# Editing an antibody Fv against a PilZ domain protein

Our target is a PilZ domain-containing protein from Gammaproteobacteria: MALSMGGNSIINVSIPNKNILYASYMPFVTDGGLFVRTNKKHNLGDEVFLLIDLIDEEEKIPVTGKVVWISPVNQGSRVQGVGIQFSPADSAKAKEKVLKYLAGLLEGNTQPTFTM

Our starting binder is an antibody Fv: VH: EVQLQQSGPELVQPGASVKISCKTSGYTSPRLYIHWVKQSHGKSLEWIGGIWLNIGKTSYKQSFKDKATLTVDKSSSTAYMELNSLTSEDSAVYYCATDWFLYWGQGTLVTVSA VL: DILLTQSPAILSVSPGERVSFSCRASQSIKSYLHWFQQRINGSPRLLIEYSDELQSGIPSRFSGSGSGTDFTLTINSVESEDIADYYCQQLKSERPTFGSGTKLEIK

Modelled complex:
Amino acid sequence: MALSMGGNSIINVSIPNKNILYASYMPFVTDGGLFVRTNKKHNLGDEVFLLIDLIDEEEKIPVTGKVVWISPVNQGSRVQGVGIQFSPADSAKAKEKVLKYLAGLLEGNTQPTFTM
Amino acid sequence: EVQLQQSGPELVQPGASVKISCKTSGYTSPRLYIHWVKQSHGKSLEWIGGIWLNIGKTSYKQSFKDKATLTVDKSSSTAYMELNSLTSEDSAVYYCATDWFLYWGQGTLVTVSA
Amino acid sequence: DILLTQSPAILSVSPGERVSFSCRASQSIKSYLHWFQQRINGSPRLLIEYSDELQSGIPSRFSGSGSGTDFTLTINSVESEDIADYYCQQLKSERPTFGSGTKLEIK
Repeated sequence: MALSMGGNSIINVSIPNKNILYASYMPFVTDGGLFVRTNKKHNLGDEVFLLIDLIDEEEKIPVTGKVVWISPVNQGSRVQGVGIQFSPADSAKAKEKVLKYLAGLLEGNTQPTFTM
Repeated sequence: EVQLQQSGPELVQPGASVKISCKTSGYTSPRLYIHWVKQSHGKSLEWIGGIWLNIGKTSYKQSFKDKATLTVDKSSSTAYMELNSLTSEDSAVYYCATDWFLYWGQGTLVTVSA
Repeated sequence: DILLTQSPAILSVSPGERVSFSCRASQSIKSYLHWFQQRINGSPRLLIEYSDELQSGIPSRFSGSGSGTDFTLTINSVESEDIADYYCQQLKSERPTFGSGTKLEIK
């Protein structure tokens, strides 16, 4: 998949500490994913470009992905956001950064079984 | 609406313990971190610690490690904070708040008096 | 822990005036600085995330700026409903800290 700035929604994401990263990381999504707080309207399947300001990383991390989940807005007041599945091309690098900060929280003595 | 409903005010004697509850509702994330914050009258906000509702893992400010104990009841989506060996220095309003601090409980006043 | 120093302790202004609140961090926190309003008898209310991102529902007269160690909250035309205590908070670490607060009074 070729990256295209003209065809993608760019989402700037700030993740200041490992607690916010843990709250945001979606290990049960194929290739991994990230929940991103946003009030912008998105549709399932939208291709997005994440620019992630992560914890102690000096450089922002570019990650391509697509919208696979949208938070319900049925009564308002819920945390608004979207779930972004990492693209296969960026999955390994994104997961490496996540594991750098979250190893003890994500992996017990066995890999969890993912469910939808 | 996401709501954090705290238990009511407590009037207790020195040396006693108190357990404050924070019931969460309207939150649909499988992972929710609840912070606890102390505010003495006329003073600033002081972070006590936090707990993951889904796994019960805690973190504490060093000065509160022997004062506060955080627990959860996942079935009721309720976080608890127990304060032990109360002194007048523990008199304060105690808040719970969500992981981004976007939602706060209404506060629980604890008054320690003879 | 990361220390946040707010100044001044009290701001006393007339309605319609522009006011600024200062928050200084003991070490760089990038832009991971948030601002809260607390009215008397109320819970803290998030105004600004990440130095300059205004929260939904907060009046546009509020704005934030800064990065690294020096941060500013500004109200460009103070209204009587703005009487409150204002706190900065850092989330750079897993152990959040708050500034000592600045009280806004109306003359």

Numbering is sequential along each chain. Binder residues are marked VH or VL, and unmarked residues are the target's.

The site centers on a helix running through Lys18, Asn19, Tyr22 and Ala23. VH lies against this helix and reaches Arg37 and the loop around Arg78. VL covers Ser14, Pro16, Asn17 and an acidic patch at Asp53 and Asp56.

Every structure and binding verdict here comes from computation, and none is measured. Each round edits the best design so far, which we call the template.

## Round 1: VH Gly26Lys/Tyr27Asn/Arg31Gln/Tyr33Ser

With these edits, predicted binding is steady. In the first VH loop, VH Asn27 loses Val79, VH Ser33 loses Asn19, and VH Lys26 only grazes Ser77. VH Gln31 still hydrogen-bonds to the Tyr25 backbone but trades Tyr22 for Ala23. The pose shifts and VH Leu102 picks up Val79, which may offset the losses. We keep the template.

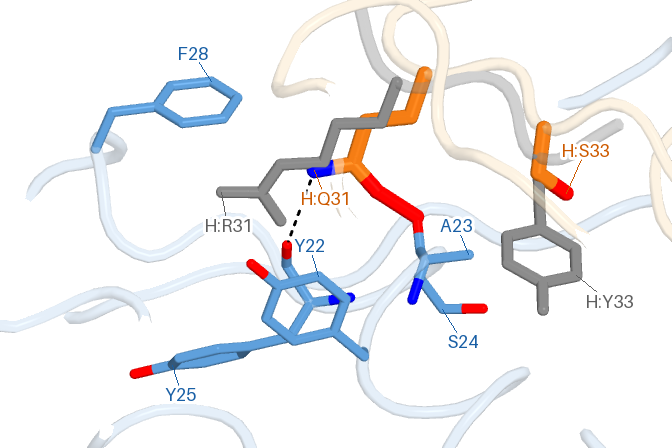
VH Arg31Gln/Tyr33Ser near Tyr22, Ala23 and Tyr25, with the old binder laid onto the new pose, old side chains gray, new ones orange and target residues blue. Each close-up shows one of several predicted models, with close polar atoms joined by dashes; a bond that most other predictions lack is treated as absent in the text.

## Round 2: VL Ser93Asn

We change the binder by VL Ser93Asn, and predicted binding is enhanced. Both residues make a backbone hydrogen bond to Asn17, while VH Glu1 and VH Val2 let go of Ser77. The contacts leave this gain unexplained. The edit joins the template.

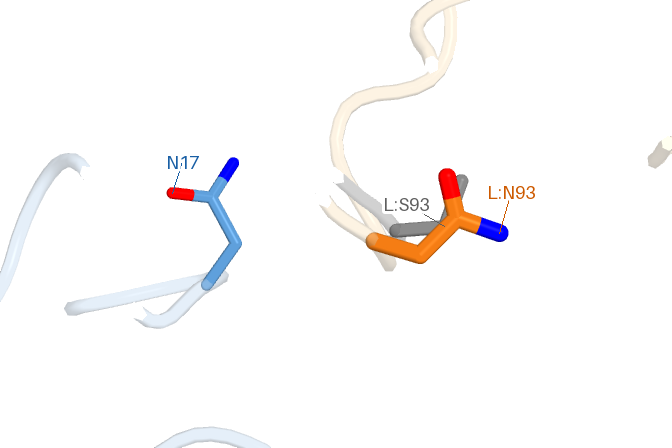
VL Ser93Asn beside Asn17.

## Round 3: VH Tyr27His/Leu102Phe and VL Tyr32Leu/Tyr50Ser

Looking at these edits, the predicted verdict is strongly unfavorable. VL Tyr32 packs on Pro16, Asp53 and Ile55 and hydrogen-bonds to the last two. Leucine, with no ring or polar group, keeps only Pro16. VL Ser50 gives up Ser14 and Pro16. The pose shifts, and VH His27 and VH Phe102 reach Met116. The weakened VL contacts are a plausible cause, and the template stays.

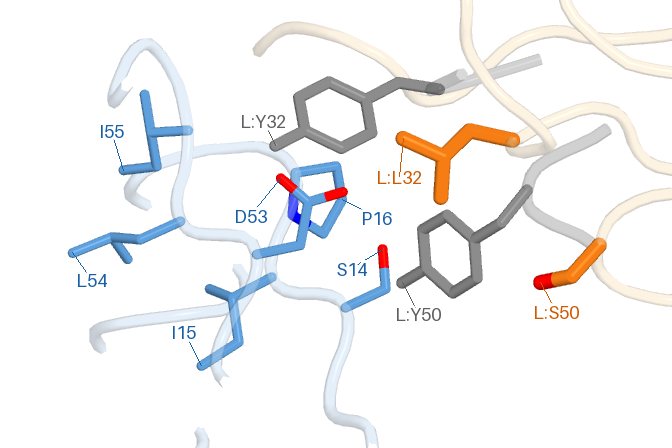
VL Tyr32Leu/Tyr50Ser near Ser14, Pro16, Asp53 and Ile55.

## Round 4: VL Ser56Arg/Glu94Gln

Here predicted affinity is diminished versus the template. VL position 56 barely reaches the target either way. VL Gln94 keeps its hydrogen bond to the Lys18 backbone and adds one to Asn19, but VL Asn93 loses its bond to Asn17. Removing a negative charge beside Lys18 may also cost something. We drop both edits.

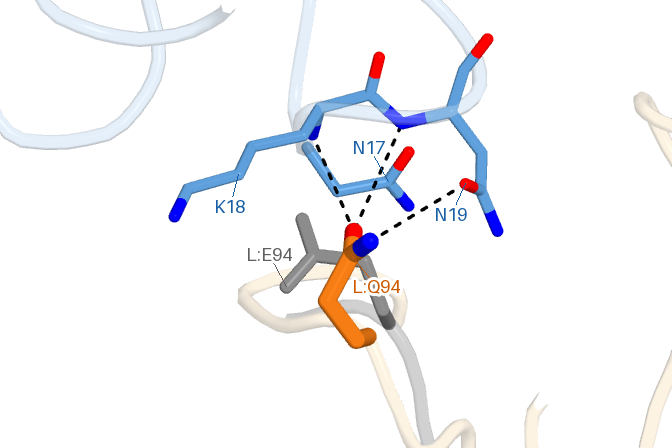
VL Glu94Gln beside Asn17, Lys18 and Asn19.

## Round 5: VH Ser29Pro/Asp99Asn

The predicted binding verdict for this pair is an improvement. VH Ser29 hydrogen-bonds to Arg78, whereas proline packs on Phe35. VH Pro30 joins it there, and VH Arg31 gains a backbone bond to Ala23. VH position 99 only brushes Ile20 and Ala23, before and after. Nonpolar packing on Phe35 probably helps, although we cannot separate the two edits. Both enter the template.

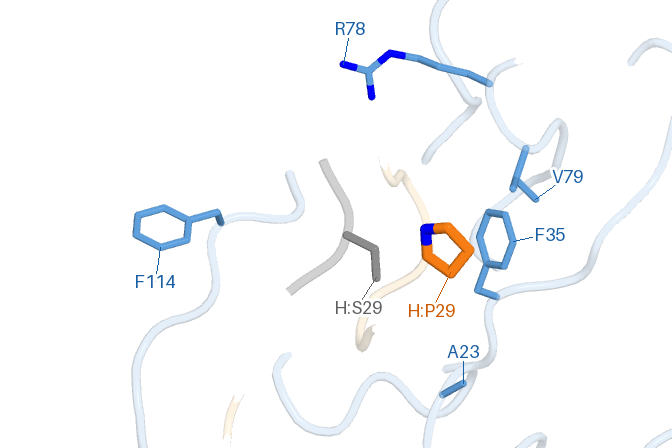
VH Ser29Pro near Phe35, Arg78 and Val79.

## Round 6: VH Gly26Ser/Pro30Ile and VL Gln55Arg/Glu94Arg

We apply these edits, and what follows is a predicted impairment. VH Ile30 keeps Phe35, and VH Ser26 makes no lasting contact. VL Gln55 hydrogen-bonds to Arg37, but its replacement puts positive charge beside that arginine. VL Arg94 does the same beside Lys18 and loses the backbone bond. Repulsion is the likely problem, and we keep the template.

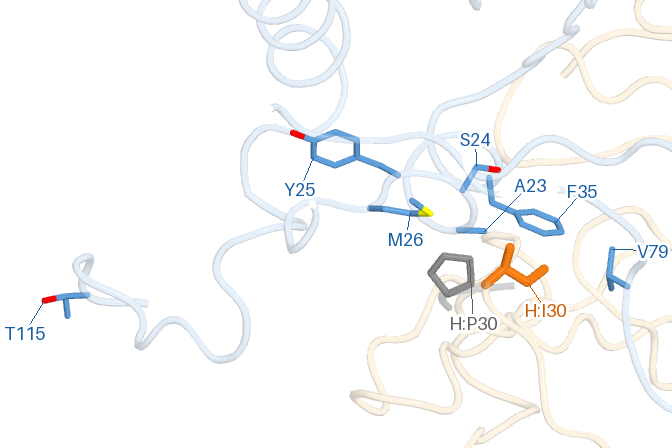
VH Pro30Ile near Ala23, Ser24 and Phe35.

## Round 7: VH Arg31Met and VL Leu91Gly

For this pair, the computed verdict is unfavorable. VH Met31 packs on Tyr22 and Pro112, but cannot replace arginine's hydrogen bonds to the Tyr22 and Tyr25 backbone. VL Gly91 retains the backbone bond to Asn17 but has no side chain to cover Pro16. Either loss could matter, and neither edit is kept.

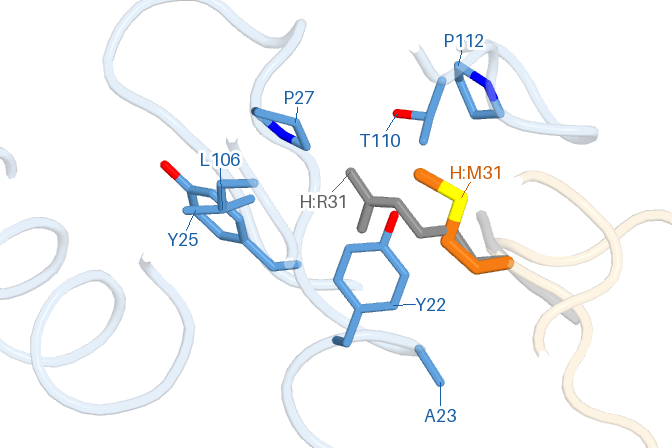
VH Arg31Met near Tyr22, Tyr25 and Pro112.

## Round 8: VH Tyr33Asn and VL Ser56Tyr

With these two edits, the template's predicted affinity is retained. Old and new side chains alike only skim the target, VH position 33 at Asn19 and VL position 56 at Asn39. Such marginal contacts seem to leave little to gain or lose. The template is unchanged.

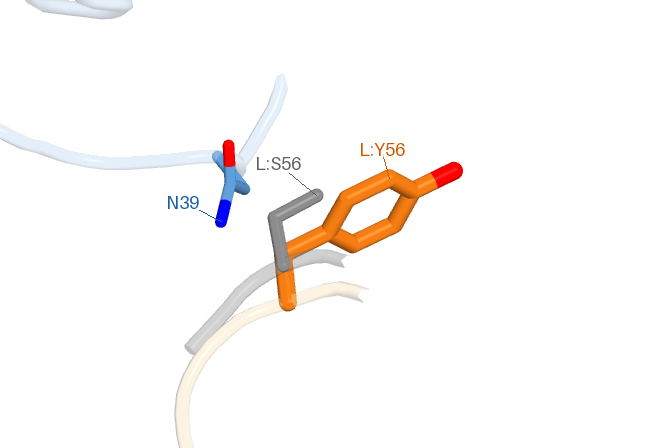
VL Ser56Tyr beside Asn39.

## Round 9: VH Trp52Phe/Leu53Met

Predicted binding with this pair in the binder holds steady. The smaller ring of VH Phe52 still packs on Asn19 and Tyr22, giving up Ala23, which VH Arg31 now covers. VH position 53 stays off the target. A smaller aromatic appears sufficient here, but we stay with the template.

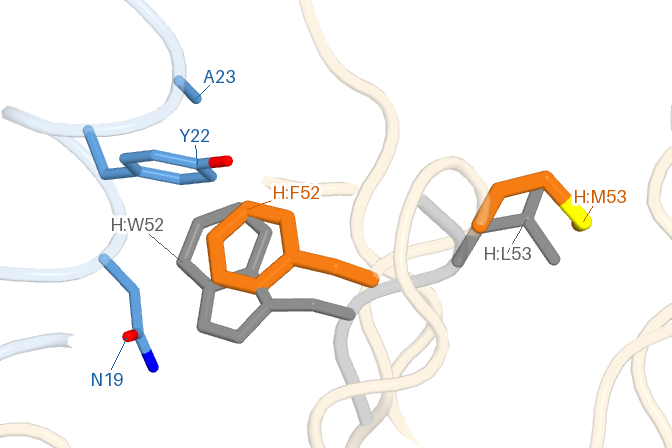
VH Trp52Phe/Leu53Met with Asn19, Tyr22 and Ala23.

## Round 10: VH Pro30Val

We make the single edit VH Pro30Val, with no net effect on predicted binding. Valine keeps Phe35 and exchanges Ser24 for Ala23, while VH Pro29 gains Trp69. Either compact nonpolar side chain seems to suit this spot. We do not adopt the edit in this round.

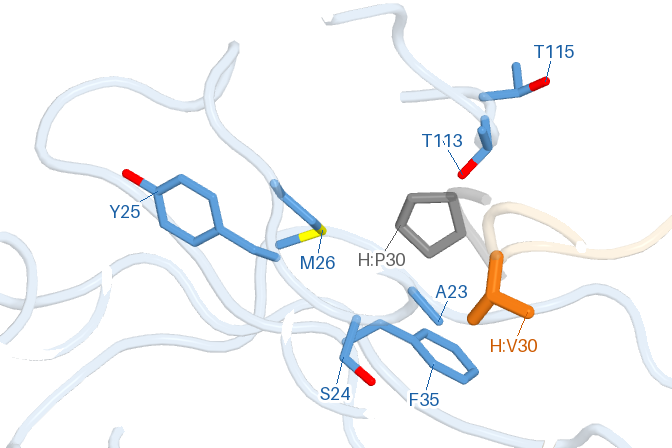
VH Pro30Val near Ala23, Ser24 and Phe35.

## Round 11: VH Tyr27Leu and VL Tyr50Ser

Looking at this pair, the predicted verdict is neutral. VH position 27 has no stable contact either way. VL Ser50 loses the ring's packing on Ser14 and Pro16 but hydrogen-bonds to Ser14. This suggests that VL Tyr50Ser alone does not explain round 3. The template stands.

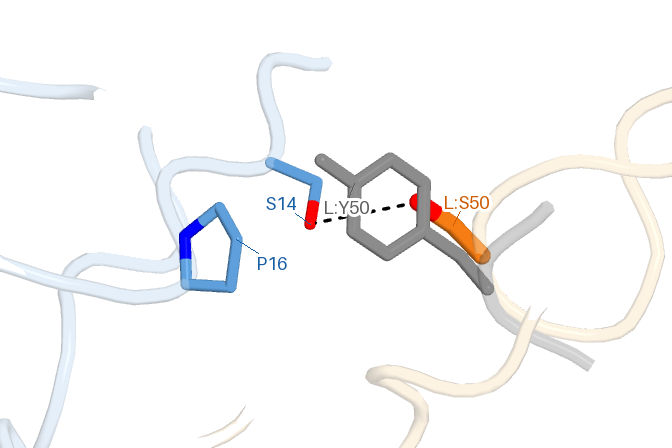
VL Tyr50Ser beside Ser14 and Pro16.

## Round 12: VH Pro30Val and VL Tyr32Trp/Glu94Asp/Arg95Ile

Here predicted affinity improves over the template. VL Trp32 loses tyrosine's hydrogen bond to Asp53 but makes one to Ser14, and its larger ring spans Ser14, Pro16, Asp53 and Ile55. The shorter VL Asp94 forms a salt bridge with Lys18 and bonds to the backbone of both Lys18 and Asn19. VL position 95 remains out of contact.

VH Val30 again packs on Ala23 and Phe35. Since it is neutral alone, the gain probably comes from the VL edits, in unknown shares. All four enter the template.

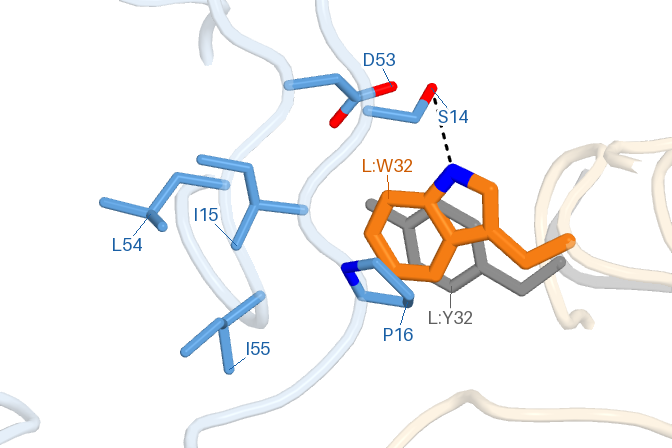
VL Tyr32Trp with Ser14, Pro16, Asp53 and Ile55.

## Round 13: VH Pro29Phe/Trp52Leu/Leu53Met and VL Asn93Ser

With this set, predicted binding worsens. VH Pro29 touches Phe35, Trp69 and Val79, but the bulkier phenylalanine keeps only Trp69. VH Leu52 holds Tyr22 and loses Asn19 and Ala23, while VH Met53 makes no lasting contact. VL Ser93 lacks the backbone bond to Pro16 that VL Asn93 makes in this template. Any of these losses may contribute, and we discard the set.

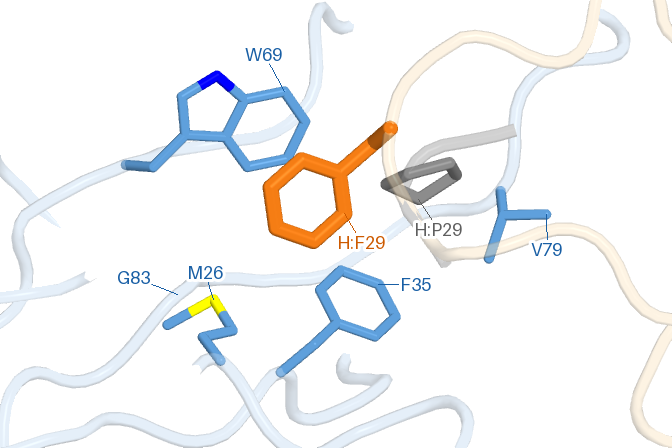
VH Pro29Phe near Phe35, Trp69 and Val79.

## Round 14: VH Trp52Met and VL Asp94Leu

We change the binder at these two positions, and a large impairment is predicted. VH Met52 keeps Tyr22 and reaches Leu105, but leaves Asn19 and Ala23. VL Leu94 packs on Lys18 and Asn19, yet the salt bridge and both backbone bonds disappear. Nonpolar contact seems a poor substitute for an acid at the start of this helix, though the lost ring may share the blame. We keep the template.

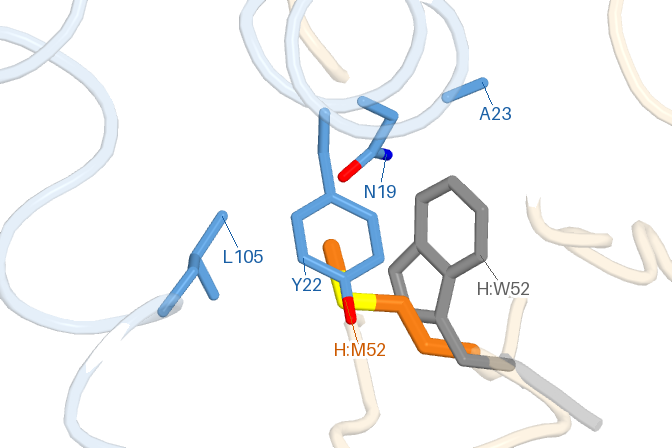
VH Trp52Met near Asn19, Tyr22, Ala23 and Leu105.

## Round 15: VH Arg31Asp/Tyr33Phe/Leu102Pro and VL Trp32Arg

For these edits, the computed verdict is strongly unfavorable. VH Asp31 loses the backbone bonds to Tyr22 and Tyr25, and VH Phe33 merely brushes Asn19. VH Pro102, which has no backbone NH, loses leucine's hydrogen bond to Arg78 and its packing on Arg37 and Arg78. VL Arg32 gives up Ser14 but gains a salt bridge with Asp53, apparently too little to compensate. The template stays.

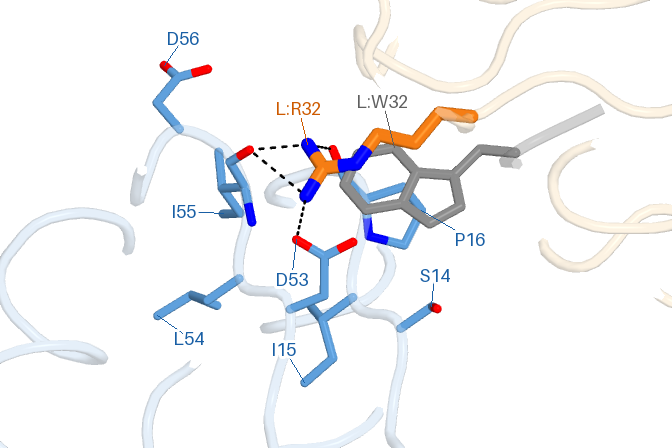
VL Trp32Arg with Ser14, Pro16, Asp53 and Ile55.

## The resulting design

The best design comes from round 12: VH: EVQLQQSGPELVQPGASVKISCKTSGYTPVRLYIHWVKQSHGKSLEWIGGIWLNIGKTSYKQSFKDKATLTVDKSSSTAYMELNSLTSEDSAVYYCATNWFLYWGQGTLVTVSA VL: DILLTQSPAILSVSPGERVSFSCRASQSIKSWLHWFQQRINGSPRLLIEYSDELQSGIPSRFSGSGSGTDFTLTINSVESEDIADYYCQQLKNDIPTFGSGTKLEIK

It carries VH Ser29Pro/Pro30Val/Asp99Asn and VL Tyr32Trp/Ser93Asn/Glu94Asp/Arg95Ile. It is predicted to bind far better than the start, with a confidently modelled interface.

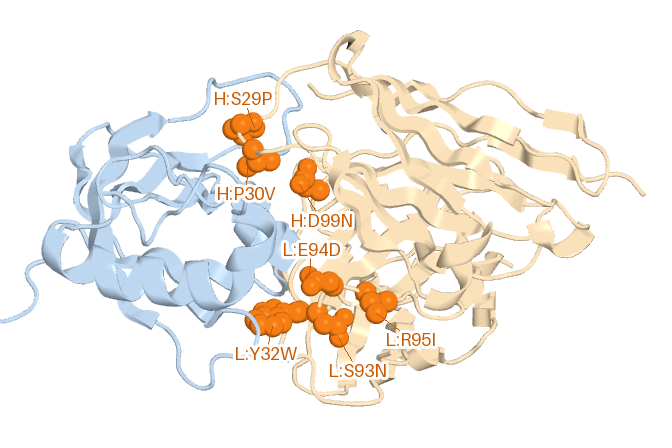
The final complex, with the target pale blue, the binder pale orange and side chains that differ from the start as orange spheres.

## What this target wants

On VL, the predictions favor a large aromatic at position 32 over Pro16 and Ile55, asparagine at 93, and an acid at 94 facing Lys18. VL Leu91 covers Pro16, while VL Lys30 and VL Glu49 keep untested salt bridges to Asp53 and Arg37.

On VH, they favor compact nonpolar residues at 29 and 30 against Phe35, a hydrogen-bond donor at 31 that reaches the Tyr25 backbone, an aromatic at 52 along the helix, and leucine at 102. VH positions 27 and 33 and VL position 50 appear more forgiving.

They disfavor positive charge beside Lys18 or Arg37, losing the acid at VL position 94, and losing the ring at VL position 32 or VH position 52. Most of these lessons come from combined edits, so each remains an inference about predicted binding.